# Fitting an antibody Fv to Q9LSS7

The surface this antibody covers on its target, the protein with UniProt accession Q9LSS7, is made mostly of loops, with a few helical residues alongside. It offers aromatic and aliphatic side chains, charges of both signs, and backbone groups available for hydrogen bonding.

Target sequence: MGNTSDDDKILSYEDVVLRRSDLDILNGPIFLNDRVIEFYLSFLSTVHSSTTISLIPPSIAFWISNCPDTEYLKDFMKPLNLRDKDLLILPVNDNSNVEVAEGGLHWSLLVYYKEANTFVHHDSYMGVNRWSAKQLFKAVSPFVSNGDASYKECTDTPQQKNGYDCGVFLLATARVICEWFSSGGMKNRDELWFANVKETVPDLVNHLREEILALIKKLMSESVSK

Starting Fv: VH: QVQLQESGPGLVKPSQTLSLTCSFSGFSLSTYGVGVGWIRQPSGKGLEWLAYIYWDDDKSYNPSLKSRLTISKDTSKNQVSLKITSVTAADTAVYFCARYPASTFDYWGQGTLVTVSS VL: DIQMTQSTSSLSASVGDRVTITCRASQRISNYLSWYQQKPGKAVKLLIYYASSLQSGVPSRFSGSGSGTDYTLTISSLQQEDFATYFCQQSYSTPYTFGQGTKLEIK

A model of the two together, with the target as the first chain:
């Protein structure tokens, strides 16, 4: 019984350890946690294996936006080599207070595209994460540009219809943007990835929980059969 | 300037089908991420959500009424319709339509009274 | 279904008073809570979304707070035009549900 029954480790994938309770989160009408988000971002990093794409883990993005010491931030950021990246995918969470026992309640996505020197914020609940996204933008911008990158809120971002799918929108949007970039991206500079996100994410979010569940089960099976 | 206006029959007899139309301006259901929902309020009582329909034709209904409700849209006319079958006196209410982006009803119509009476 | 409870059905207050209206959800709703104002003969008006975000065009004397299951609407300095009924609504999951309403009467 106890607290260990739902904490059973079911998969190690890259630097992420998934547990039984993470499957329950994917099945339910429940807010996605940091582990599921980090898992899928790590998976996308493997699928779009490029030295010029970086998908930042939620814990790292949160730490970057909340670091109070600019010198410590510089030391932390240096090994990440963000200046060498053409595309950055940064999860945004509305938890700005490290004293709150529970983390943030809303996920969104901040994306940096070097060729446009632009940060774009995608929020599936328009306006909620604007402050948090701007804090992350201000913290990251000096390390990818000389602080002169533009910031844009994408008003065409697909909008969630319930209170628990913001993480699914984050992951679906990140996936579509990675696919756009890997398919040559630069040829669609007039609108970047905005049309692709607008056209693809709504259908994708209807099935993404099932896709992630199926992926986890496949990876669990592959781990055993070795 | 987003505006919504409800229209309906005013009076409906029991067992008949109630048909309501929401006509709106200042936005379109071809606009990404936007929907229209229906809410009703019986006299002196609280608000009850009935249904919504989204730009991509995704629909949701209040389970307590689902078997009796049909929501549809005509994007070219900027209209959303709601039908309630087999009405009773319990369906007497003011009916509102409202714009539904991102999990909230940000603009509402003024409402239309529908009375179910024999 | 998620039940939304506004324990106070009616309040009386004077212009200039600070007024608070409370709303409790039957389960955690992750701040997916909106506040609405309804005046007789007028369209319903959205005041607050995501528990604390002020809707465009709404006076700054309105504010929202709370988390988990307990949420509050505050009017910092009551004005004559604030006479209305106030409803909370959860948007965490369908069916979307509203509180019973709190009627604010100004003396």
């Amino acid at each position: 019984m106890g607290n260990t029954s739902d904490d059973d480790k079911i998969l190690s994938y890259e630097d992420v350890v998934l547990r039984r309770s993470d499957l329950d989160i994917l099945n339910g009408p429940i807010f996605l946690n940091d582990r599921v988000i980090e898992f899928y971002l790590s998976f996308l990093s493997t699928v779009h294996s490029s030295t010029t794409i970086s998908l930042i883990p939620p814990s790292i993005a949160f730490w970057i936006s909340n670091c109070p010491d600019t010198e410590y931030l510089k030391d932390f950021m240096k090994p990440l080599n963000l200046r060498d990246k053409d595309l950055l995918i940064l999860p945004v969470n509305d938890n700005s207070n490290v004293e709150v026992a529970e983390g943030g309640l809303h996920w969104s996505l901040l994306v940096y595209y070097k060729e446009a020197n632009t940060f774009v914020h995608h929020d599936s609940y328009m306006g909620v994460n604007r402050w948090s996204a701007k804090q992350l933008f201000k913290a990251v911008s000096p390390f990818v540009s000389n602080g002169d990158a533009s910031y844009k809120e994408c008003t065409d971002t697909p909008q969630q219809k319930n209170g628990y799918d913001c993480g699914v929108f984050l992951l679906a949007t990140a996936r579509v943007i990675c696919e756009w970039f890997s398919s040559g991206g630069m040829k669609n500079r007039d609108e970047l990835w905005f049309a692709n996100v607008k056209e693809t994410v709504p259908d994708l979010v209807n099935h993404l929980r099932e896709e992630i569940l199926a992926l986890i089960k496949k990876l669990m099976s592959e781990s055993v059969s070795k | 300037q987003v505006q919504l206006q409800e229209s309906g029959p005013g009076l409906v007899k029991p067992s008949q089908t109630l048909s309501l139309t929401c006509s709106f301006s200042g936005f379109s259901l071809s606009t990404y991420g936007v929907g229209v929902g229906w809410i009703r309020q019986p006299s002196g009582k609280g608000l009850e959500w009935l249904a919504y329909i989204y730009w991509d034709d995704d629909k949701s209904y209040n389970p307590s009424l689902k078997s009796r409700l049909t929501i549809s849209k005509d994007t070219s006319k900027n209209q959303v319709s709601l039908k309630i079958t087999s009405v009773t006196a319990a369906d007497t209410a003011v009916y509102f339509c409202a714009r539904y982006p991102a999990s909230t009803f940000d603009y509402w119509g003024q409402g239309t009274l529908v009375t179910v009476s024999s | 279904d998620i039940q939304m409870t506004q324990s106070t059905s009616s309040l009386s207050a004077s212009v200039g008073d600070r007024v608070t209206i409370t709303c409790r959800a039957s389960q955690r709703i992750s701040n997916y809570l909106s506040w609405y104002q309804q005046k007789p003969g007028k369209a319903v008006k959205l005041l607050i979304y995501y528990a604390s975000s002020l809707q465009s065009g709404v006076p700054s004397r309105f504010s929202g707070s709370g988390s988990g299951t307990d949420y509050t609407l505050t009017i910092s300095s009551l004005q004559q035009e604030d006479f209305a009924t106030y409803f909370c609504q959860q948007s965490y999951s369908t069916p979307y549900t509203f509180g019973q309403g709190t009627k604010l009467e100004i003396k």

All structures and binding effects described here are computed predictions, not measurements. Antibody residues are marked HC (heavy chain) or LC (light chain), and unmarked residues belong to the target. Numbering runs sequentially along each chain rather than following an antibody scheme. Each round modifies the current lead, the best design so far. The starting Fv has no reliably predicted position on the target.

## Round 1

For HC p.Tyr32Trp + LC p.Tyr50Pro, the predicted change in binding is none: the variant fares as poorly as the start. One change enlarges an aromatic side chain in CDR-H1, and the other puts a rigid proline in CDR-L2. Neither design settles into a dependable pose, so there are no contacts to compare. Both changes are dropped.

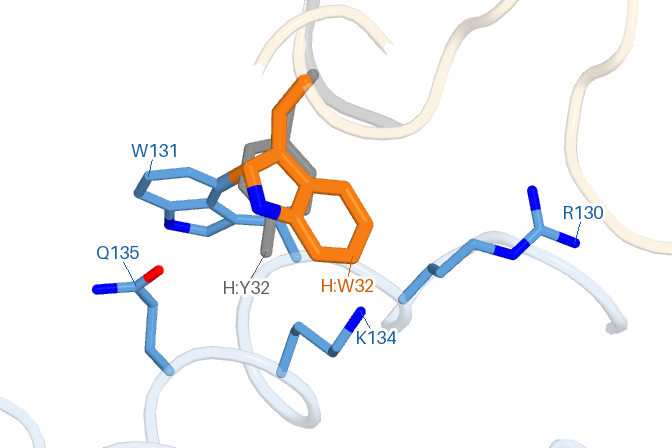
HC p.Tyr32Trp near target Arg130, Trp131 and Lys134, with the old binder laid onto the new pose, the old side chain gray, the new one orange and target residues blue. In every panel, a dashed line is a polar contact in that particular model; only those that persist from model to model count as bonds in the text.

## Round 2

The predicted outcome of HC p.Tyr32Ser + LC p.Ser30Thr + LC p.Thr94Asp for engagement of the target is a large improvement. The Fv now takes a defined position. HC Ser32 grazes Pro158 and Lys198, LC Thr30 in CDR-L1 brushes Gly104 and Gly163, and LC Asp94 in CDR-L3 has no lasting partner.

Such light contacts hardly explain the gain. Removing a bulky ring may let CDR-H1 approach the target, but this round cannot separate the changes. All three enter the current lead.

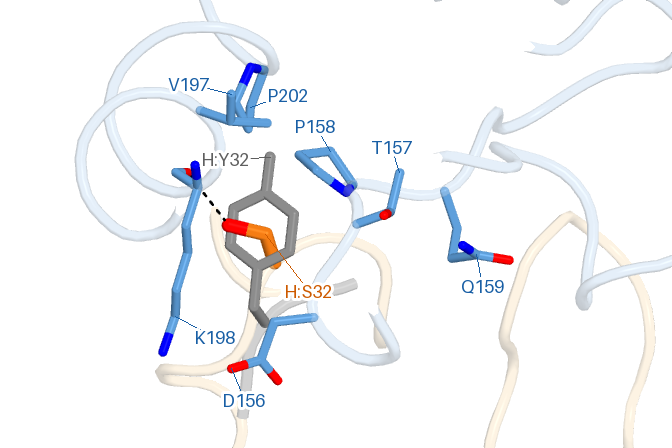
HC p.Tyr32Ser with target Asp156, Pro158 and Lys198.

## Round 3

HC p.Ala102Ile + LC p.Tyr49Trp makes essentially no difference to modelled complex formation. In CDR-H3, HC Ala102 rests against Tyr125, and the larger isoleucine also reaches Gln159 and Gln160. At framework position LC 49, tryptophan keeps Val128 but exchanges Met126 for Tyr125.

Elsewhere, HC Tyr54 gains a hydrogen bond to the Lys161 backbone, while Tyr125 loses its contacts with HC Thr104 and LC Tyr50. The extra bulk seems to rearrange the interface without improving it, and the current lead stays.

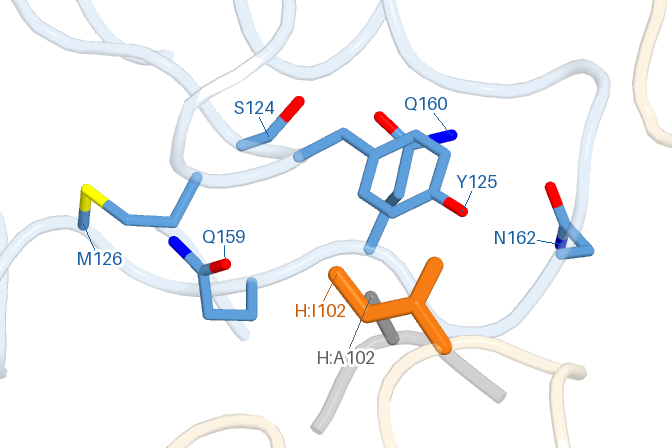
HC p.Ala102Ile with target Tyr125, Gln159 and Gln160.

## Round 4

HC p.Trp55Arg + LC p.Tyr92Leu roughly matches the current lead in predicted binding. In CDR-H2, HC Trp55 lies against Lys161 and Pro202. Arginine keeps Pro202 and hydrogen-bonds to the Lys198 backbone, while the nearby salt bridge from HC Asp56 to Lys161 disappears.

LC Leu92 preserves the tyrosine's packing against Gly163 and Tyr164 and adds Phe31. The hydrogen bond to Gly163 also survives, which makes sense because it joins two backbones and needs no particular side chain. Neither change is kept.

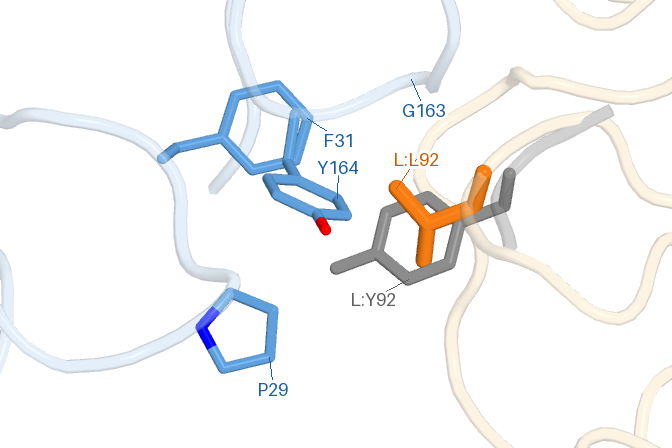
LC p.Tyr92Leu with target Phe31, Gly163 and Tyr164.

## Round 5

For LC p.Asn31Lys + LC p.Asp94Thr, the computed change in binding is a large increase. LC Asn31 only skims Gly104, its lysine replacement has no stable contact, and LC 94 has none as either aspartate or the restored threonine.

The differences appear on the other chain. HC Tyr52 and HC Tyr100 close against Lys161, and the HC Thr31 backbone bonds to Lys198, although the HC Asp56 salt bridge and the HC Thr104 hydrogen bond are lost. The effect therefore looks indirect, perhaps acting through charge or loop conformation. Both changes are carried forward.

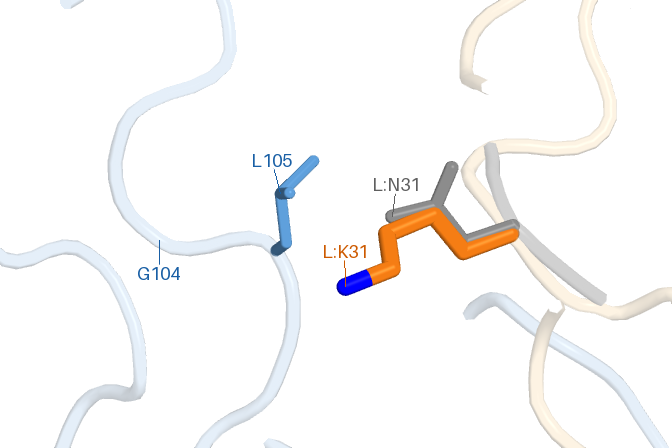
LC p.Asn31Lys with target Gly104 and Leu105.

## Round 6

The expected outcome of HC p.Ala102Leu for target engagement is a large loss. HC Ala102 nestles against Tyr125 and Met126, whereas the leucine variant cannot be placed reliably. Crowding is plausible, but size alone cannot be the reason, since the equally large isoleucine is tolerated in round 3. Leucine's different branching may matter, as may the different light-chain residues in that earlier design. Alanine stays.

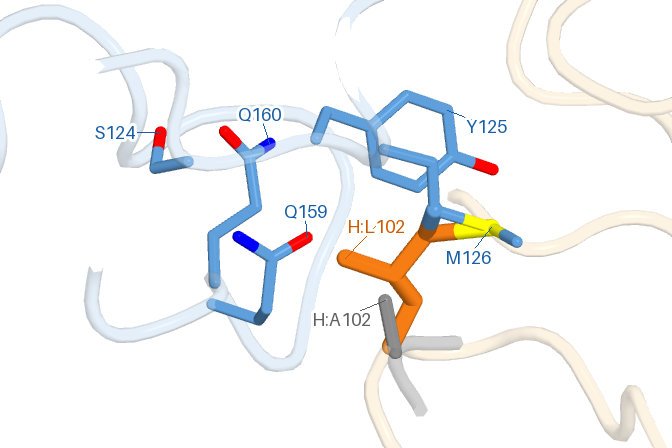
HC p.Ala102Leu with target Tyr125, Met126 and Gln159.

## Round 7

The modelled consequence of HC p.Tyr54Phe + LC p.Lys31Asn for complex formation is a loss. In CDR-H2, phenylalanine leans on Lys161 just as tyrosine does, and LC Asn31 picks up Leu105, so the contacts do not account for the decline. The heavy-chain change removes only a hydroxyl, but with two changes present the cause remains open. The current lead is retained.

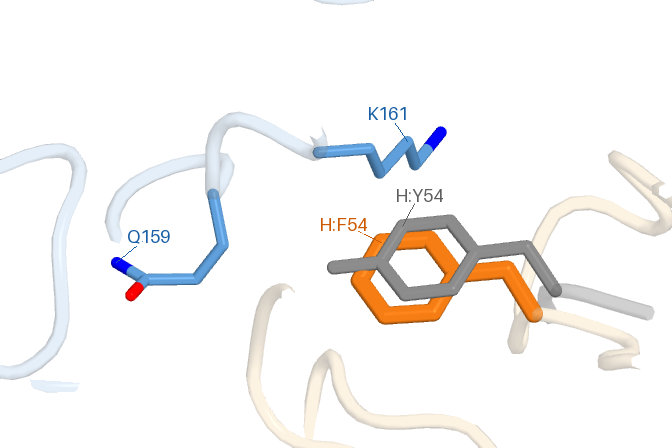
HC p.Tyr54Phe with target Gln159 and Lys161.

## Round 8

LC p.Lys31Asn alone is predicted to stand about level with the current lead. Where lysine has no regular partner, asparagine touches Glu102 and hydrogen-bonds to its backbone. LC Ser52 gains a bond to the Glu99 backbone, and HC Thr31 loses its bond to Lys198.

The change is not kept, but it clarifies two earlier results. The loss in round 7 probably comes from removing the HC Tyr54 hydroxyl, and the gain in round 5 probably comes from replacing LC Asp94 with threonine.

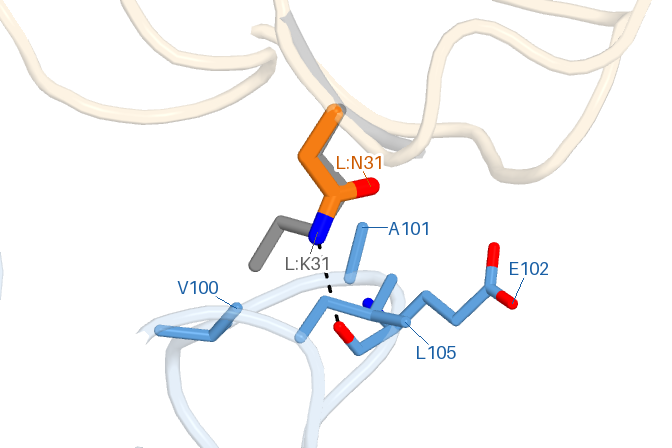
LC p.Lys31Asn with target Val100, Glu102 and Leu105.

## Round 9

For HC p.Ser30Asp + HC p.Gly33Ser + LC p.Lys31Asn, the predicted change in binding is negligible. None of the outgoing residues holds a persistent contact. HC Asp30 now grazes Lys198, HC Ser33 hydrogen-bonds to both the backbone and side chain of Asp156, and LC Asn31 meets Leu105. The bond from HC Thr31 to Lys198 is lost.

New hydrogen bonds replace bonds to water, which may be why they bring no net benefit here. The current lead is unchanged.

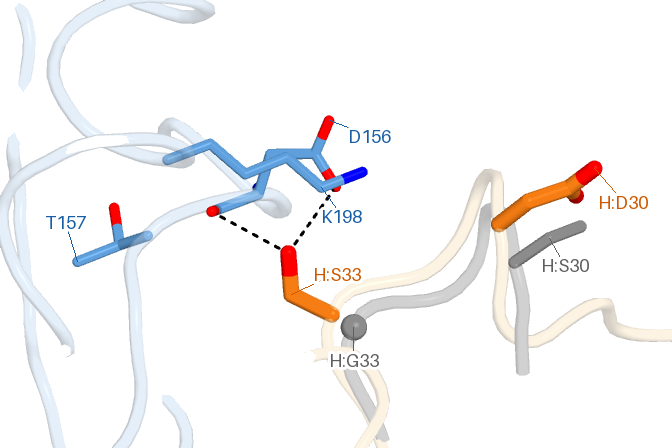
HC p.Gly33Ser + HC p.Ser30Asp with target Asp156, Thr157 and Lys198.

## Round 10

The computed outcome of HC p.Ser32Asn + HC p.Gly33Ser + LC p.Ser93Asn for engagement is a slight improvement. Two previously unengaged CDR-H1 positions now reach Asp156: HC Asn32 brushes it, and HC Ser33 bonds to it through both backbone and hydroxyl. In CDR-L3, LC Ser93 only skims Tyr164, whereas the longer asparagine lies against it and forms a hydrogen bond.

HC Ala102 also gains Gln159 and LC Lys31 gains Leu105, while HC Thr31 releases Lys198. Better polar pairing may explain the modest gain, though no single change can claim it. All three join the current lead.

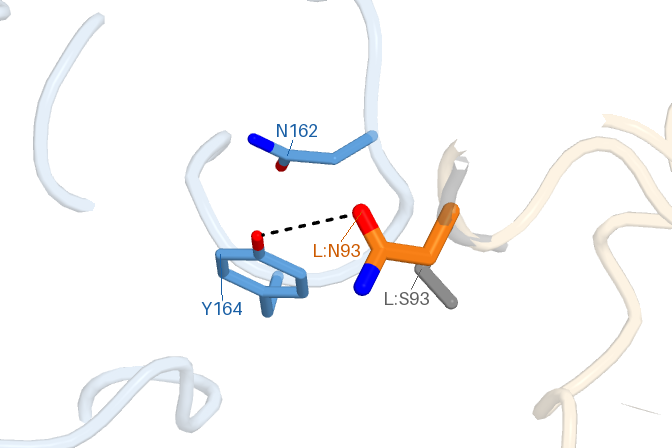
LC p.Ser93Asn with target Asn162 and Tyr164.

## Round 11

On this lead, the predicted consequence of HC p.Ala102Leu for complex formation is a large loss. Alanine fits among Tyr125, Met126 and Gln159, with its backbone hydrogen-bonded to Tyr125. Leucine again leaves the Fv without a trustworthy pose. The same result on two leads strengthens the inference that its shape suits this niche poorly, and the change is discarded.

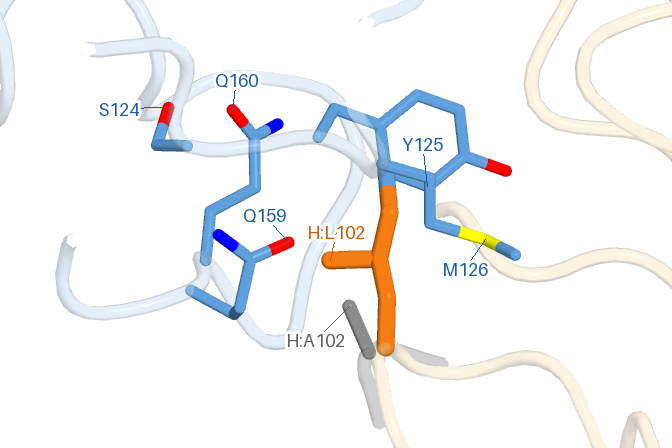
HC p.Ala102Leu with target Ser124, Tyr125, Met126 and Gln159.

## Round 12

HC p.Asn32Ser + LC p.Lys31Thr is modelled as roughly equal to the current lead. HC 32 touches Asp156 lightly either way, and threonine at LC 31 gives up Leu105. LC Arg28 gains a bond to the Glu102 backbone, while LC Asn93 loses its bond to Tyr164. These shifts may offset one another, or each may count for little. Neither change is adopted.

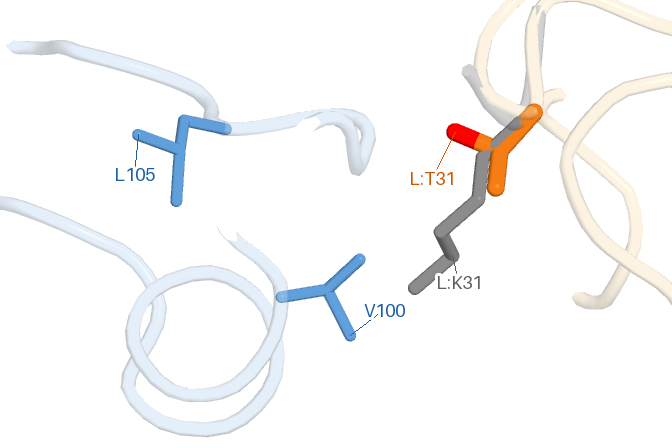
LC p.Lys31Thr with target Val100 and Leu105.

## Round 13

For LC p.Lys31Asn, the expected change in binding is essentially none. Lysine lies against Leu105, which the shorter asparagine scarcely reaches, and framework residue LC Ser67 loses contact with Glu102. Both contacts appear dispensable, and the current lead keeps its lysine.

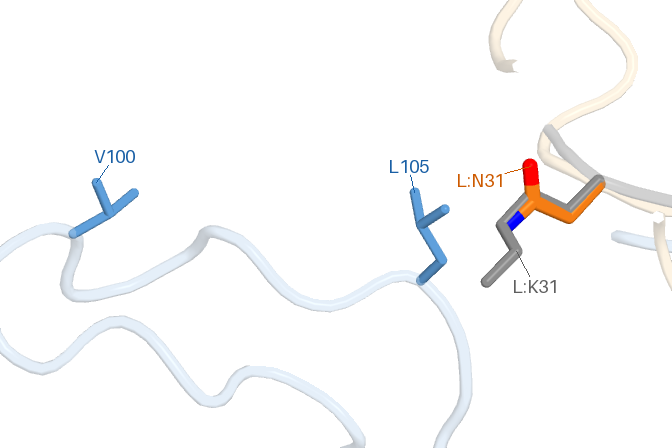
LC p.Lys31Asn with target Val100 and Leu105.

## Round 14

The predicted outcome of LC p.Arg28Asn for target engagement is no appreciable change. In CDR-L1, arginine forms a salt bridge with Glu102, which the neutral asparagine merely grazes. HC Ser33 engages Asp156 more closely, while LC Asn93 parts from Tyr164. The salt bridge seems to contribute little, as is common when water competes for the charges. The change is not kept.

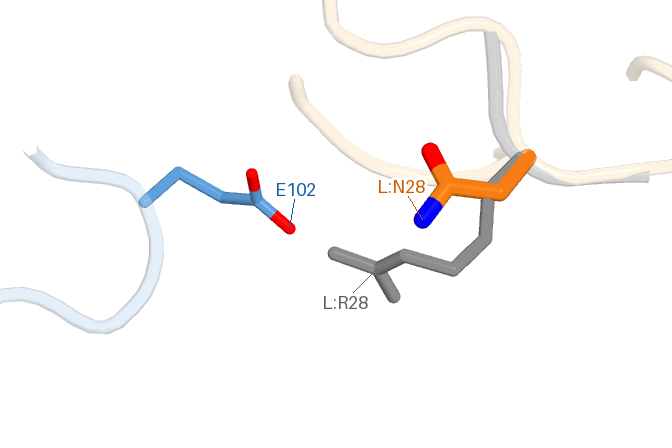
LC p.Arg28Asn with target Glu102.

## The resulting design

The best design is the lead from round 10, with a confidently modelled interface and far better predicted binding than the start. Its net changes are HC p.Tyr32Asn + HC p.Gly33Ser + LC p.Ser30Thr + LC p.Asn31Lys + LC p.Ser93Asn.

Final Fv: VH: QVQLQESGPGLVKPSQTLSLTCSFSGFSLSTNSVGVGWIRQPSGKGLEWLAYIYWDDDKSYNPSLKSRLTISKDTSKNQVSLKITSVTAADTAVYFCARYPASTFDYWGQGTLVTVSS VL: DIQMTQSTSSLSASVGDRVTITCRASQRITKYLSWYQQKPGKAVKLLIYYASSLQSGVPSRFSGSGSGTDYTLTISSLQQEDFATYFCQQSYNTPYTFGQGTKLEIK

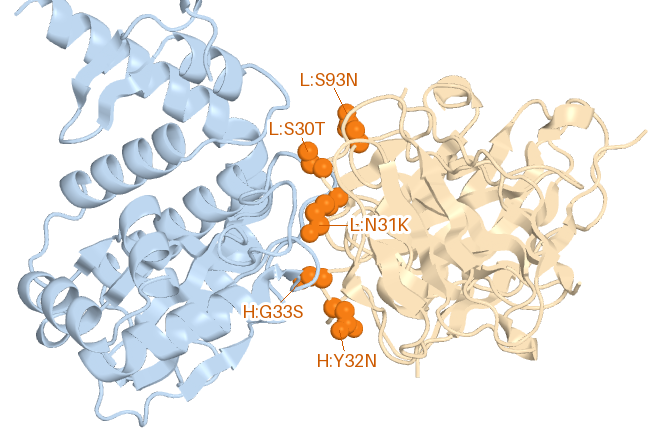
The whole final complex, with the target pale blue, the binder pale orange and side chains that differ from the start as orange spheres.

## What this target wants from a binder

The predictions favor an interface built around Tyr125, Met126 and Lys161. CDR-H3 covers the first two, with a compact alanine at HC 102, while the hydroxyls of HC Ser103 and LC Ser91 bond to Tyr125. LC Tyr32, LC Tyr49 and LC Tyr50 add aromatic packing across this patch. Lys161 is met by HC Tyr52, HC Tyr54 and HC Tyr100, with HC Asp58 pairing its charge.

Around this core, the models favor serine or asparagine at HC 32 together with threonine at LC 30, a pair never separated here. LC 92 bonds to Gly163 through its backbone as either tyrosine or leucine. Small polar partners for Asp156 and Tyr164, at HC 33 and LC 93, accompany only a slight gain, and LC 28 and LC 31 tolerate the polar alternatives tried.

The predictions argue against leucine at HC 102 and, by inference, against aspartate at LC 94 and phenylalanine at HC 54. Large aromatics at HC 32 are also suspect, since they occur only in designs that lack a dependable pose.